# Engineering an antibody Fv against a bacterial GIY-YIG domain-containing protein

The target is a bacterial GIY-YIG domain-containing protein: MAKRNIYKYDFKLGNKILHSGITNDMERREKEHQIGWPSGHIVQVGNRTTRKAAEDWEDSKHKTITPKQK

The starting Fv, with each chain numbered sequentially, is: VH: EVQLVQSGAEVKKPGESLKISCKGSGYTFSKGFVGWVRQMPGKGLEWMGDILPYYSRIYYSEKFKVQVTISADKSISTAYLQWSSLKASDTAMYYCARDPGPYLVGLFYWGQGTLVTVSS VL: DIVMTQTPLSLSVTPGQPASISCRSSQSLLDSDGINYLHWYLQKPGQSPQLLIYEASNRAEGVPDRFSGSGSGTDFTLKISRVEAEDVGVYYCMQSIGDTYTFGQGTKVEIK

Predicted complex (target, then binder):
Amino acid sequence: MAKRNIYKYDFKLGNKILHSGITNDMERREKEHQIGWPSGHIVQVGNRTTRKAAEDWEDSKHKTITPKQK
Amino acid sequence: EVQLVQSGAEVKKPGESLKISCKGSGYTFSKGFVGWVRQMPGKGLEWMGDILPYYSRIYYSEKFKVQVTISADKSISTAYLQWSSLKASDTAMYYCARDPGPYLVGLFYWGQGTLVTVSS
Amino acid sequence: DIVMTQTPLSLSVTPGQPASISCRSSQSLLDSDGINYLHWYLQKPGQSPQLLIYEASNRAEGVPDRFSGSGSGTDFTLKISRVEAEDVGVYYCMQSIGDTYTFGQGTKVEIK
């Protein structure tokens, strides 16, 4: 059984989503984002899941939100 | 002073590609949303989408998400709107607009517009 | 998308008289933070749009106090207490509560 230890999250400022990602440590990830955005906060999306399922969700967010570019 | 300066007017033929630009100054470019707004001749304003360059977070209006590509280059503080194959119906004025800092949400600063004319 | 409906679509006003424009949204623009994410813009002839009112009732920098916004939830009003010649143009409401924004159809204001 694959471990269900990955959080899916939105990083928000007020009601605006700035970024969506995955992490195994929500508190550390929030502090990392807050270096650039001190008033931002992380909101968990659904339950913890496997890394593969979280990565699939993250990929779907990026295909919907962010097309490939450089 | 916050300024958004857009690239010049374009006259194109159907099927050609195009990339227009919006250069921002007077603020931290990567942390501001840059939105794109279309205005067809004699018509109202249509929000097309925006980008937050810091994360390359791009949201499109449903109407435009397969018609255009929004991008940015942080190193030169410039956002882009591009078409791979123009149609006559793409003839319009295109504005970029900045959504300001972390507590305000809305199009507070506007570029001068880029007129795109597509005709055979 | 959230639908924004403006009324009237056209308005002809005698200089010095008041004008009122209505904007209605298909969903509430009032968020849990107590803020209405509704904005008003003016596009004068031949110019880019400019922000007049943000968050339903706050005047943008440099906007004269003859402009005022009110309303909450789904119904909003822009008022001009005394219309001047430089106020002609097309007025738009726009919602920013969602991840994608939408404008109303516009209200053209002309001087009689």

All structures and binding effects described here are computed rather than measured, and may be mistaken.

## Variant 1: VH K31L

The first mutation, K31L in VH CDR1, weakens predicted binding. In the parent, VH Lys31 lies against target Gly36 and Trp37 and donates a hydrogen bond to the Gly36 backbone. A leucine side chain offers hydrocarbon surface but cannot make that bond. This may contribute to the loss, although the variant has no reliable modelled pose in which to check. The starting design remains the parent.

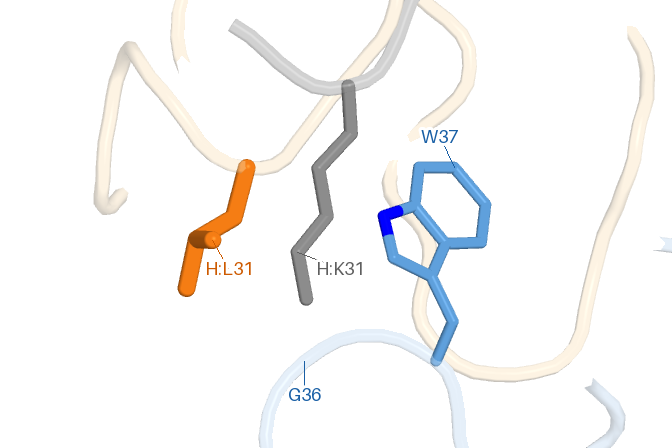
VH K31L is shown with the old side chain in gray, the new one in orange, and target Gly36 and Trp37 in blue. These views use one predicted model apiece and draw its polar contacts as dashes; the discussion ignores those that don't recur across predictions.

## Variant 2: VH Y54E

With Y54E in VH CDR2, the Fv is less likely to bind, by the model. VH Tyr54 rests against target Trp37, and glutamate replaces its aromatic ring with a charged group that prefers water. The variant cannot be placed with confidence, but poorer packing against the tryptophan is a plausible cause. VH Tyr54 is kept.

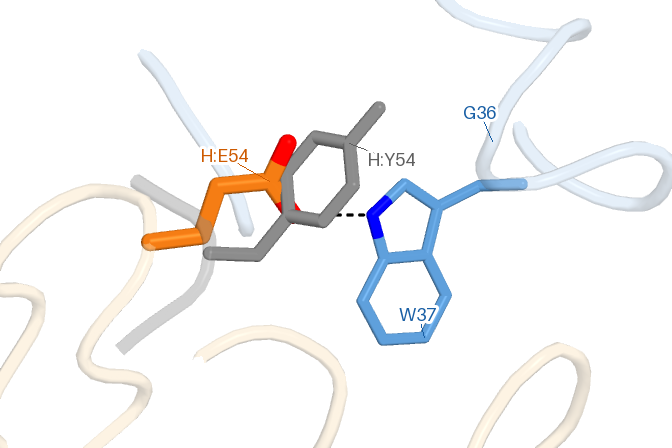
VH Y54E is shown beside target Gly36 and Trp37.

## Variant 3: VH K31L and V34T, VL D99N

This variant combines K31L and V34T in VH CDR1 with D99N in VL CDR3, and the modelled interface improves greatly. VH Leu31 gives up the contacts with target Gly36 but still lies against Trp37, to which it now makes a backbone hydrogen bond. VH residue 34 has no lasting contact with the target as either valine or threonine. Where VL Asp99 only grazes target Ile17, Asn99 hydrogen-bonds to the Ile17 backbone and uses its own backbone to bond to target Lys16.

Other contacts shift too. VH Arg57 leaves the target Ile17 backbone and the like charge of Lys16, bonding instead to target Ser20. VH Tyr59 now packs against that lysine and bonds to the Ile17 backbone, while VH Pro102 loses touch with target Leu13.

Since K31L alone is unfavorable, the gain appears to need at least one of the other mutations. The new bonds of the neutral amide make VL D99N an attractive explanation, but its effect is not isolated. All three mutations pass into the new parent.

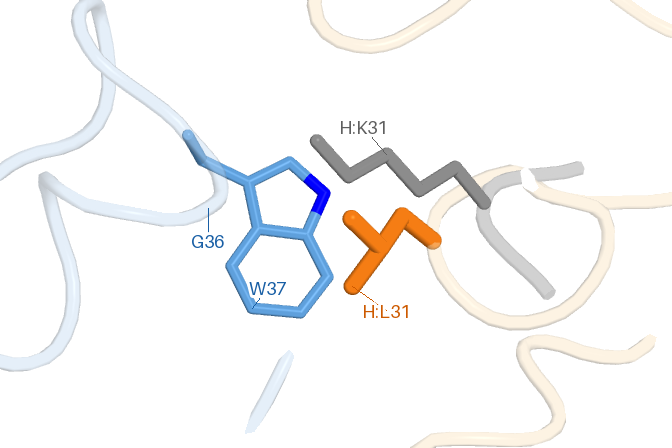
VH K31L, one of this variant's mutations, is shown with target Gly36 and Trp37.

## Variant 4: VH Y55V

The mutation Y55V in VH CDR2 is expected to reduce affinity sharply. VH Tyr55 nestles among target Leu18, His19, His33 and Trp37, and hydrogen-bonds to His33. Valine is hydrophobic but probably too short to span these residues, and no dependable pose emerges for the variant. The parent is retained.

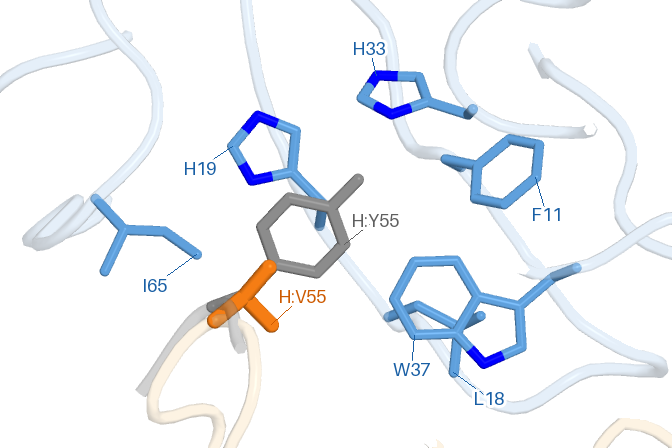
VH Y55V is shown among target Phe11, Leu18, His19, His33, Trp37 and Ile65.

## Variant 5: VH Y55F

At the same VH position, Y55F makes predicted binding much weaker. Phenylalanine preserves the ring and removes only the hydroxyl, and with it the means to hydrogen-bond to target His33. This particular parent may rely on that bond to settle into place, but the variant's pose is too uncertain to confirm the idea. The parent is unchanged.

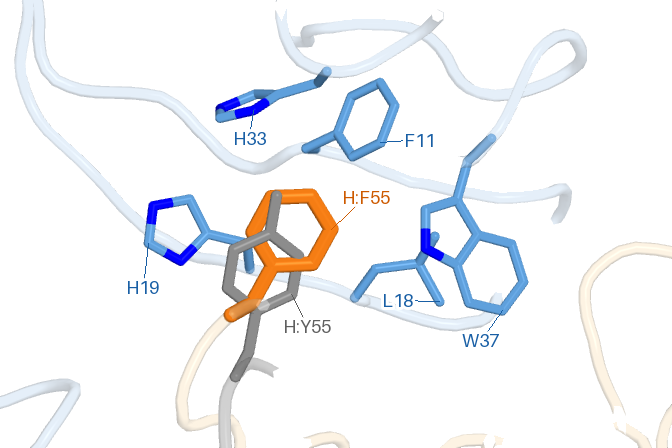
VH Y55F is shown among target Phe11, Leu18, His19, His33 and Trp37.

## Variant 6: VH Y55E, VL D31Y

Pairing Y55E in VH CDR2 with D31Y in VL CDR1 leaves predicted binding about the same. VH Glu55 touches and hydrogen-bonds to target His19, but loses the tyrosine's contacts with Leu18, His33 and Trp37. VL Tyr31 trades the aspartate's hydrogen bond to target Asn15 for packing against Gly14, Asn15 and His41, plus a bond to His41.

In addition, VH Arg57 picks up target Ile17 and the Leu18 backbone, and VL Tyr37 settles against target Gly14. These gains may offset the lost ring at VH 55, though neither mutation is tested alone. Neither is carried forward.

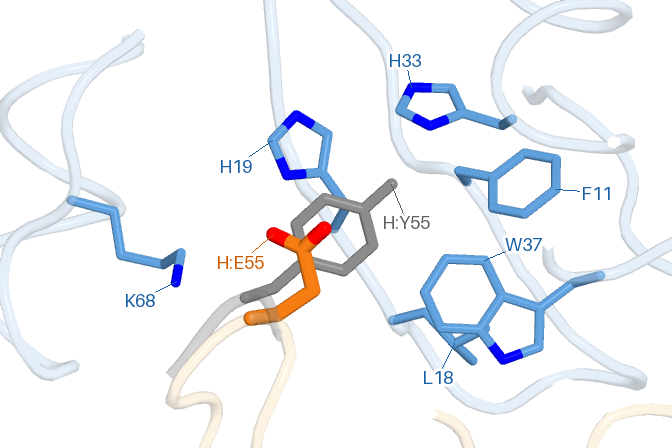
VH Y55E is shown with target Phe11, Leu18, His19, His33, Trp37 and Lys68.

## Variant 7: VH L104P, VL G98D and N99G

When L104P in VH CDR3 joins G98D and N99G in VL CDR3, the modelled interface deteriorates severely. In the parent, VH Leu104 packs against target Leu13, VL Gly98 skims target Asn15 and Lys16, and VL Asn99 bonds to target Lys16 and Ile17.

Proline restricts a backbone and glycine frees it, so both loops could change shape, and the amide at VL 99 is lost as well. Without a credible pose, these effects cannot be separated. All three mutations are discarded.

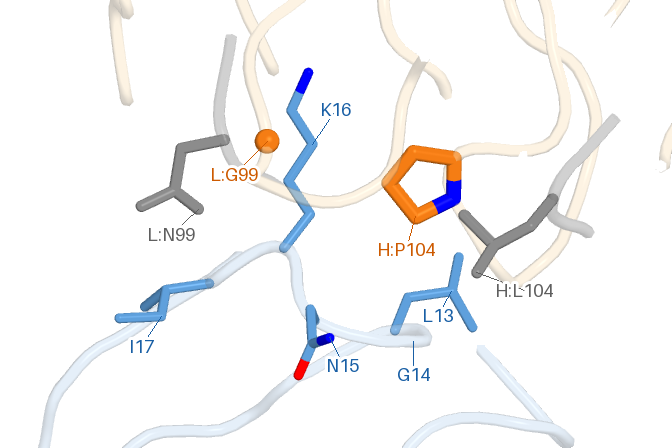
VL N99G and VH L104P are laid onto the parent's pose, near target Leu13 through Ile17.

## Variant 8: VH L104K

By the model, L104K in VH CDR3 leaves the Fv about as likely to bind as before. VH Lys104 only brushes target Leu13, against which the leucine packs, but neighboring VH Val105 gains contact with target Lys16. One packing contact seems to compensate for the other. The mutation is not adopted here.

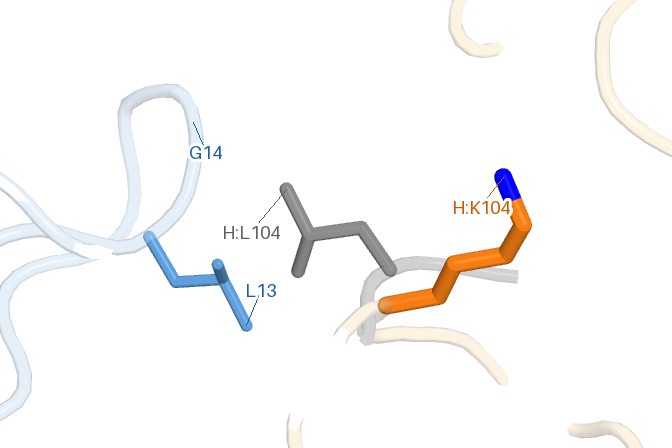
VH L104K is shown beside target Leu13 and Gly14.

## Variant 9: VH I58E, VL N99Y

Together, I58E in VH CDR2 and N99Y in VL CDR3 are expected to reduce affinity greatly. VH Ile58 makes no persistent target contact, whereas VL Asn99 bonds to target Lys16 and Ile17. A bulky tyrosine may not fit where the small amide does, and a new charge at VH 58 could disturb the loop that carries Arg57 and Tyr59. The model finds no convincing pose to distinguish these possibilities, and the parent stands.

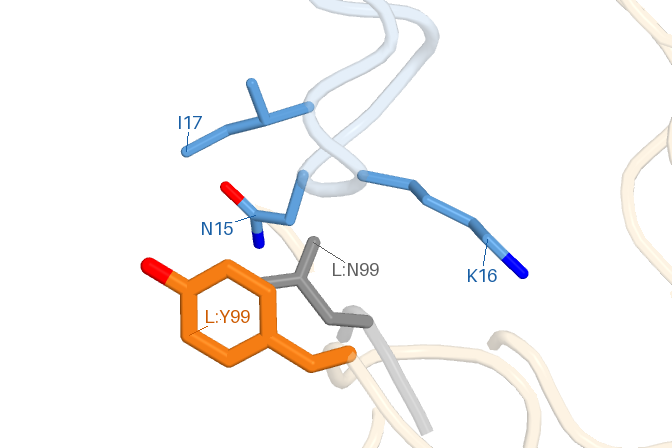
VL N99Y is laid onto the parent's pose beside target Asn15, Lys16 and Ile17.

## Variant 10: VH R57K and L104H, VL N99D

With R57K in VH CDR2, L104H in VH CDR3 and the reversion N99D in VL CDR3, predicted binding is weaker. VH Lys57 keeps the positive charge but loses the bond to target Ser20, making only glancing contact with Ile17 and Leu18. VH His104 scarcely reaches target Leu13. VL Asp99 retains a bond to the target Ile17 backbone but not the one to Lys16.

VL Tyr37 gains packing against target Gly14, which apparently does not repay the losses at the three mutated sites. The parent is kept.

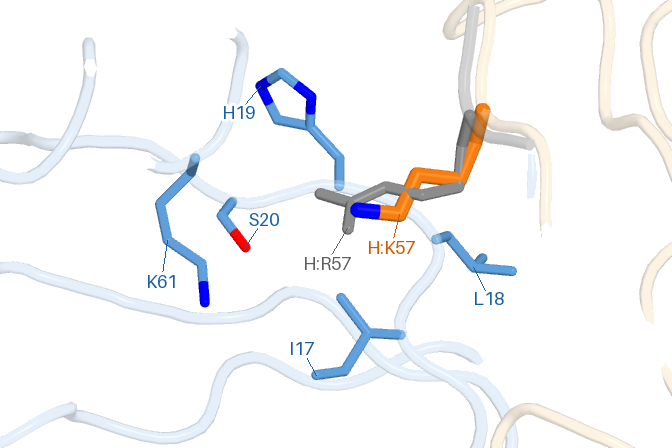
VH R57K is shown with target Ile17, Leu18, His19, Ser20 and Lys61.

## Variant 11: VH L31Q and R57F, VL Y37R

A variant carrying L31Q in VH CDR1, R57F in VH CDR2 and Y37R in VL CDR1 is far less likely to bind, by the model. Glutamine puts a polar group where VH Leu31 meets target Trp37, and phenylalanine cannot reproduce the bond from VH Arg57 to target Ser20. VL Tyr37 lightly touches target Gly14, so arginine there adds charge at the edge of the site. Any of these could matter, and no trustworthy pose shows which. None is retained.

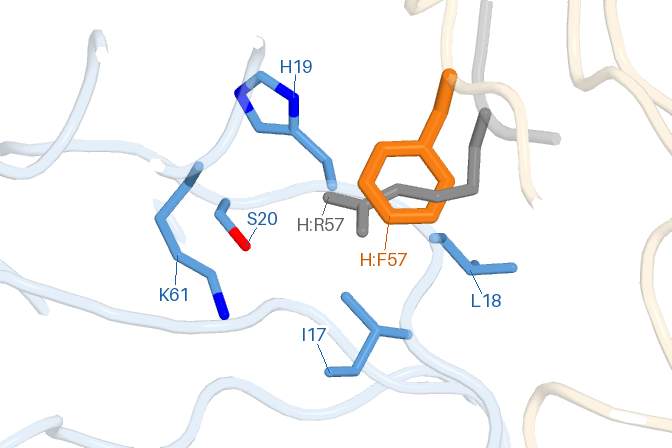
VH R57F is shown near target Ile17 through Ser20 and Lys61.

## Variant 12: VH R57Y

The single mutation R57Y in VH CDR2 makes the modelled interface deteriorate sharply. VH Arg57 reaches target Ser20 with a long, flexible side chain tipped with hydrogen-bond donors. A rigid ring probably cannot match that geometry, an inference consistent with the phenylalanine in variant 11. The variant's own placement is uncertain, and arginine stays.

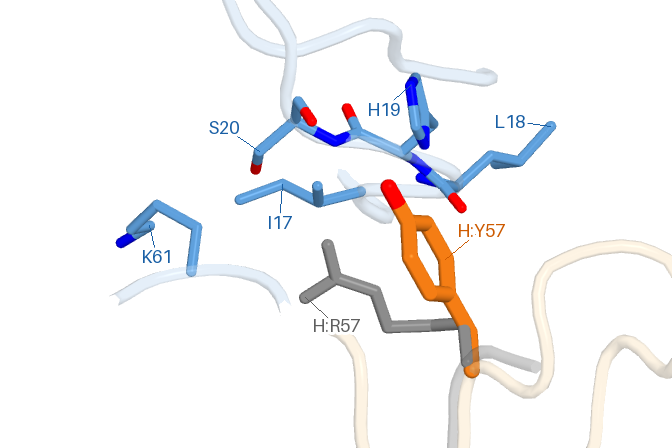
VH R57Y is laid onto the parent's pose near target Ile17 through Ser20 and Lys61.

## Variant 13: VH P100A and L104K

Combining P100A and L104K, both in VH CDR3, is expected to enhance affinity. As in variant 8, VH Lys104 largely withdraws from target Leu13 while VH Val105 gains target Lys16. VH Tyr55 also stops packing against target His33, though their hydrogen bond remains. Neither proline nor alanine at VH 100 holds a steady contact with the target.

Because L104K alone is neutral in the same parent, P100A appears to make the difference, at least alongside the lysine. The contacts do not explain why, although removing proline may let the loop adopt a more suitable shape. Both mutations enter the new parent.

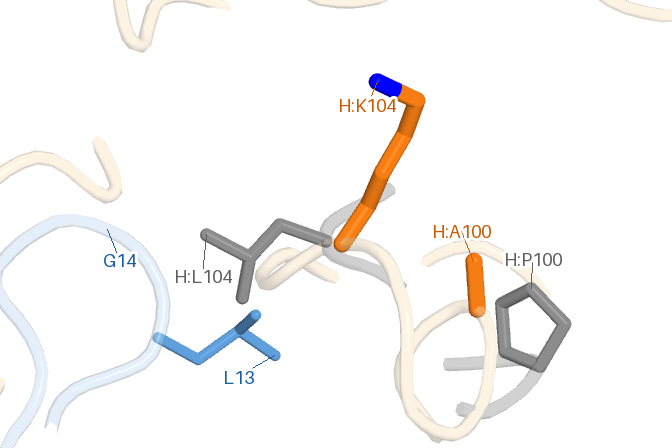
VH P100A and L104K are shown with target Leu13 and Gly14.

## Variant 14: VH F33W, VL I97H

After F33W in VH CDR1 and I97H in VL CDR3, predicted binding is essentially unchanged. VH Trp33 covers target Lys16 and Leu18 as phenylalanine does, and VL residue 97 remains in marginal contact with target Asn15. VH Tyr55 regains its packing against target His33 and VH Arg57 reaches target Ile65, without evident net benefit. The larger ring seems to be tolerated, but neither mutation is kept.

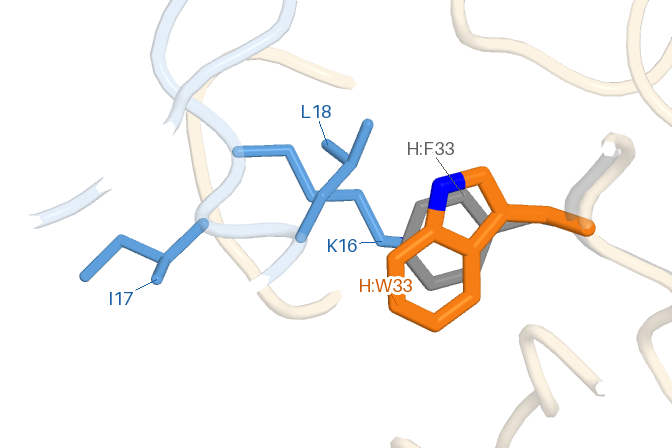
VH F33W is shown beside target Lys16, Ile17 and Leu18.

## Variant 15: VH Y55F

The VH CDR2 mutation Y55F is made in the parent carrying VH Ala100 and Lys104, and predicted binding is stronger. VH Phe55 loses the hydrogen bond to target His33 but packs against that residue, as well as Leu18, His19 and Trp37. Nearby, VH Arg57 gains packing against target Leu18, His19 and Ile65, while VH Pro102 loses contact with target Pro38.

The same mutation is strongly unfavorable in variant 5, whose parent differs only at VH 100 and 104. The altered CDR3 may permit a fit in which closer packing outweighs the hydroxyl's bond. A mutation's predicted effect can therefore reverse with changes in another loop. Y55F is carried forward.

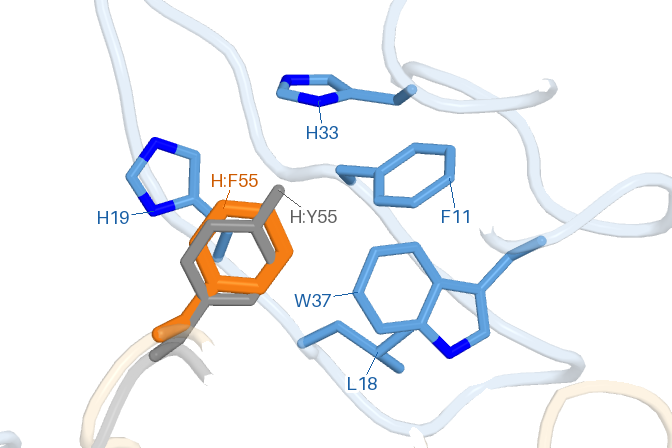
VH Y55F is shown with target Phe11, Leu18, His19, His33 and Trp37.

## The final design

Variant 15 is the best design overall, with a confidently modelled interface and much stronger predicted binding than the starting Fv. It carries VH K31L, V34T, Y55F, P100A and L104K, together with VL D99N.

Its sequence is: VH: EVQLVQSGAEVKKPGESLKISCKGSGYTFSLGFTGWVRQMPGKGLEWMGDILPYFSRIYYSEKFKVQVTISADKSISTAYLQWSSLKASDTAMYYCARDAGPYKVGLFYWGQGTLVTVSS VL: DIVMTQTPLSLSVTPGQPASISCRSSQSLLDSDGINYLHWYLQKPGQSPQLLIYEASNRAEGVPDRFSGSGSGTDFTLKISRVEAEDVGVYYCMQSIGNTYTFGQGTKVEIK

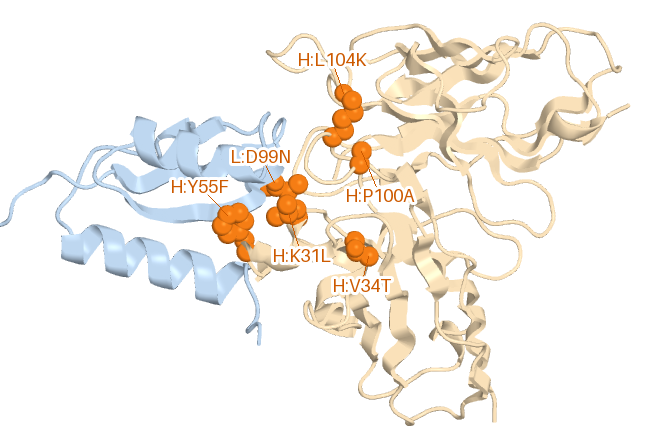
The final complex is shown with the target in pale blue, the Fv in pale orange, and side chains that differ from the start as orange spheres.

## What the target asks of a binder

The predictions favor hydrophobic and aromatic cover over target Leu18, His19, His33 and Trp37, supplied by VH Leu31, Leu52, Tyr54, Phe55 and Pro102. A ring suits VH 55, with the choice of tyrosine or phenylalanine depending on VH CDR3. Beside it, arginine is favored at VH 57, where it both packs along the target and bonds to Ser20.

Target Lys16 is the other focus. VH Asp50 pairs with its charge, VL Tyr101 hydrogen-bonds to it, and VH Phe33, Tyr59 and Val105 pack around it. Polar side chains complete this region: VL Asn99 and VH Tyr59 bond to the target Ile17 backbone, and VL Asp31 bonds to target Asn15. In VH CDR3, Ala100 with Lys104 is favored despite making little direct contact.

The predictions argue against glutamate at VH 54, valine at VH 55 and an aromatic ring at VH 57. They also discourage replacing VL Asn99, although that evidence comes only from variants with several mutations.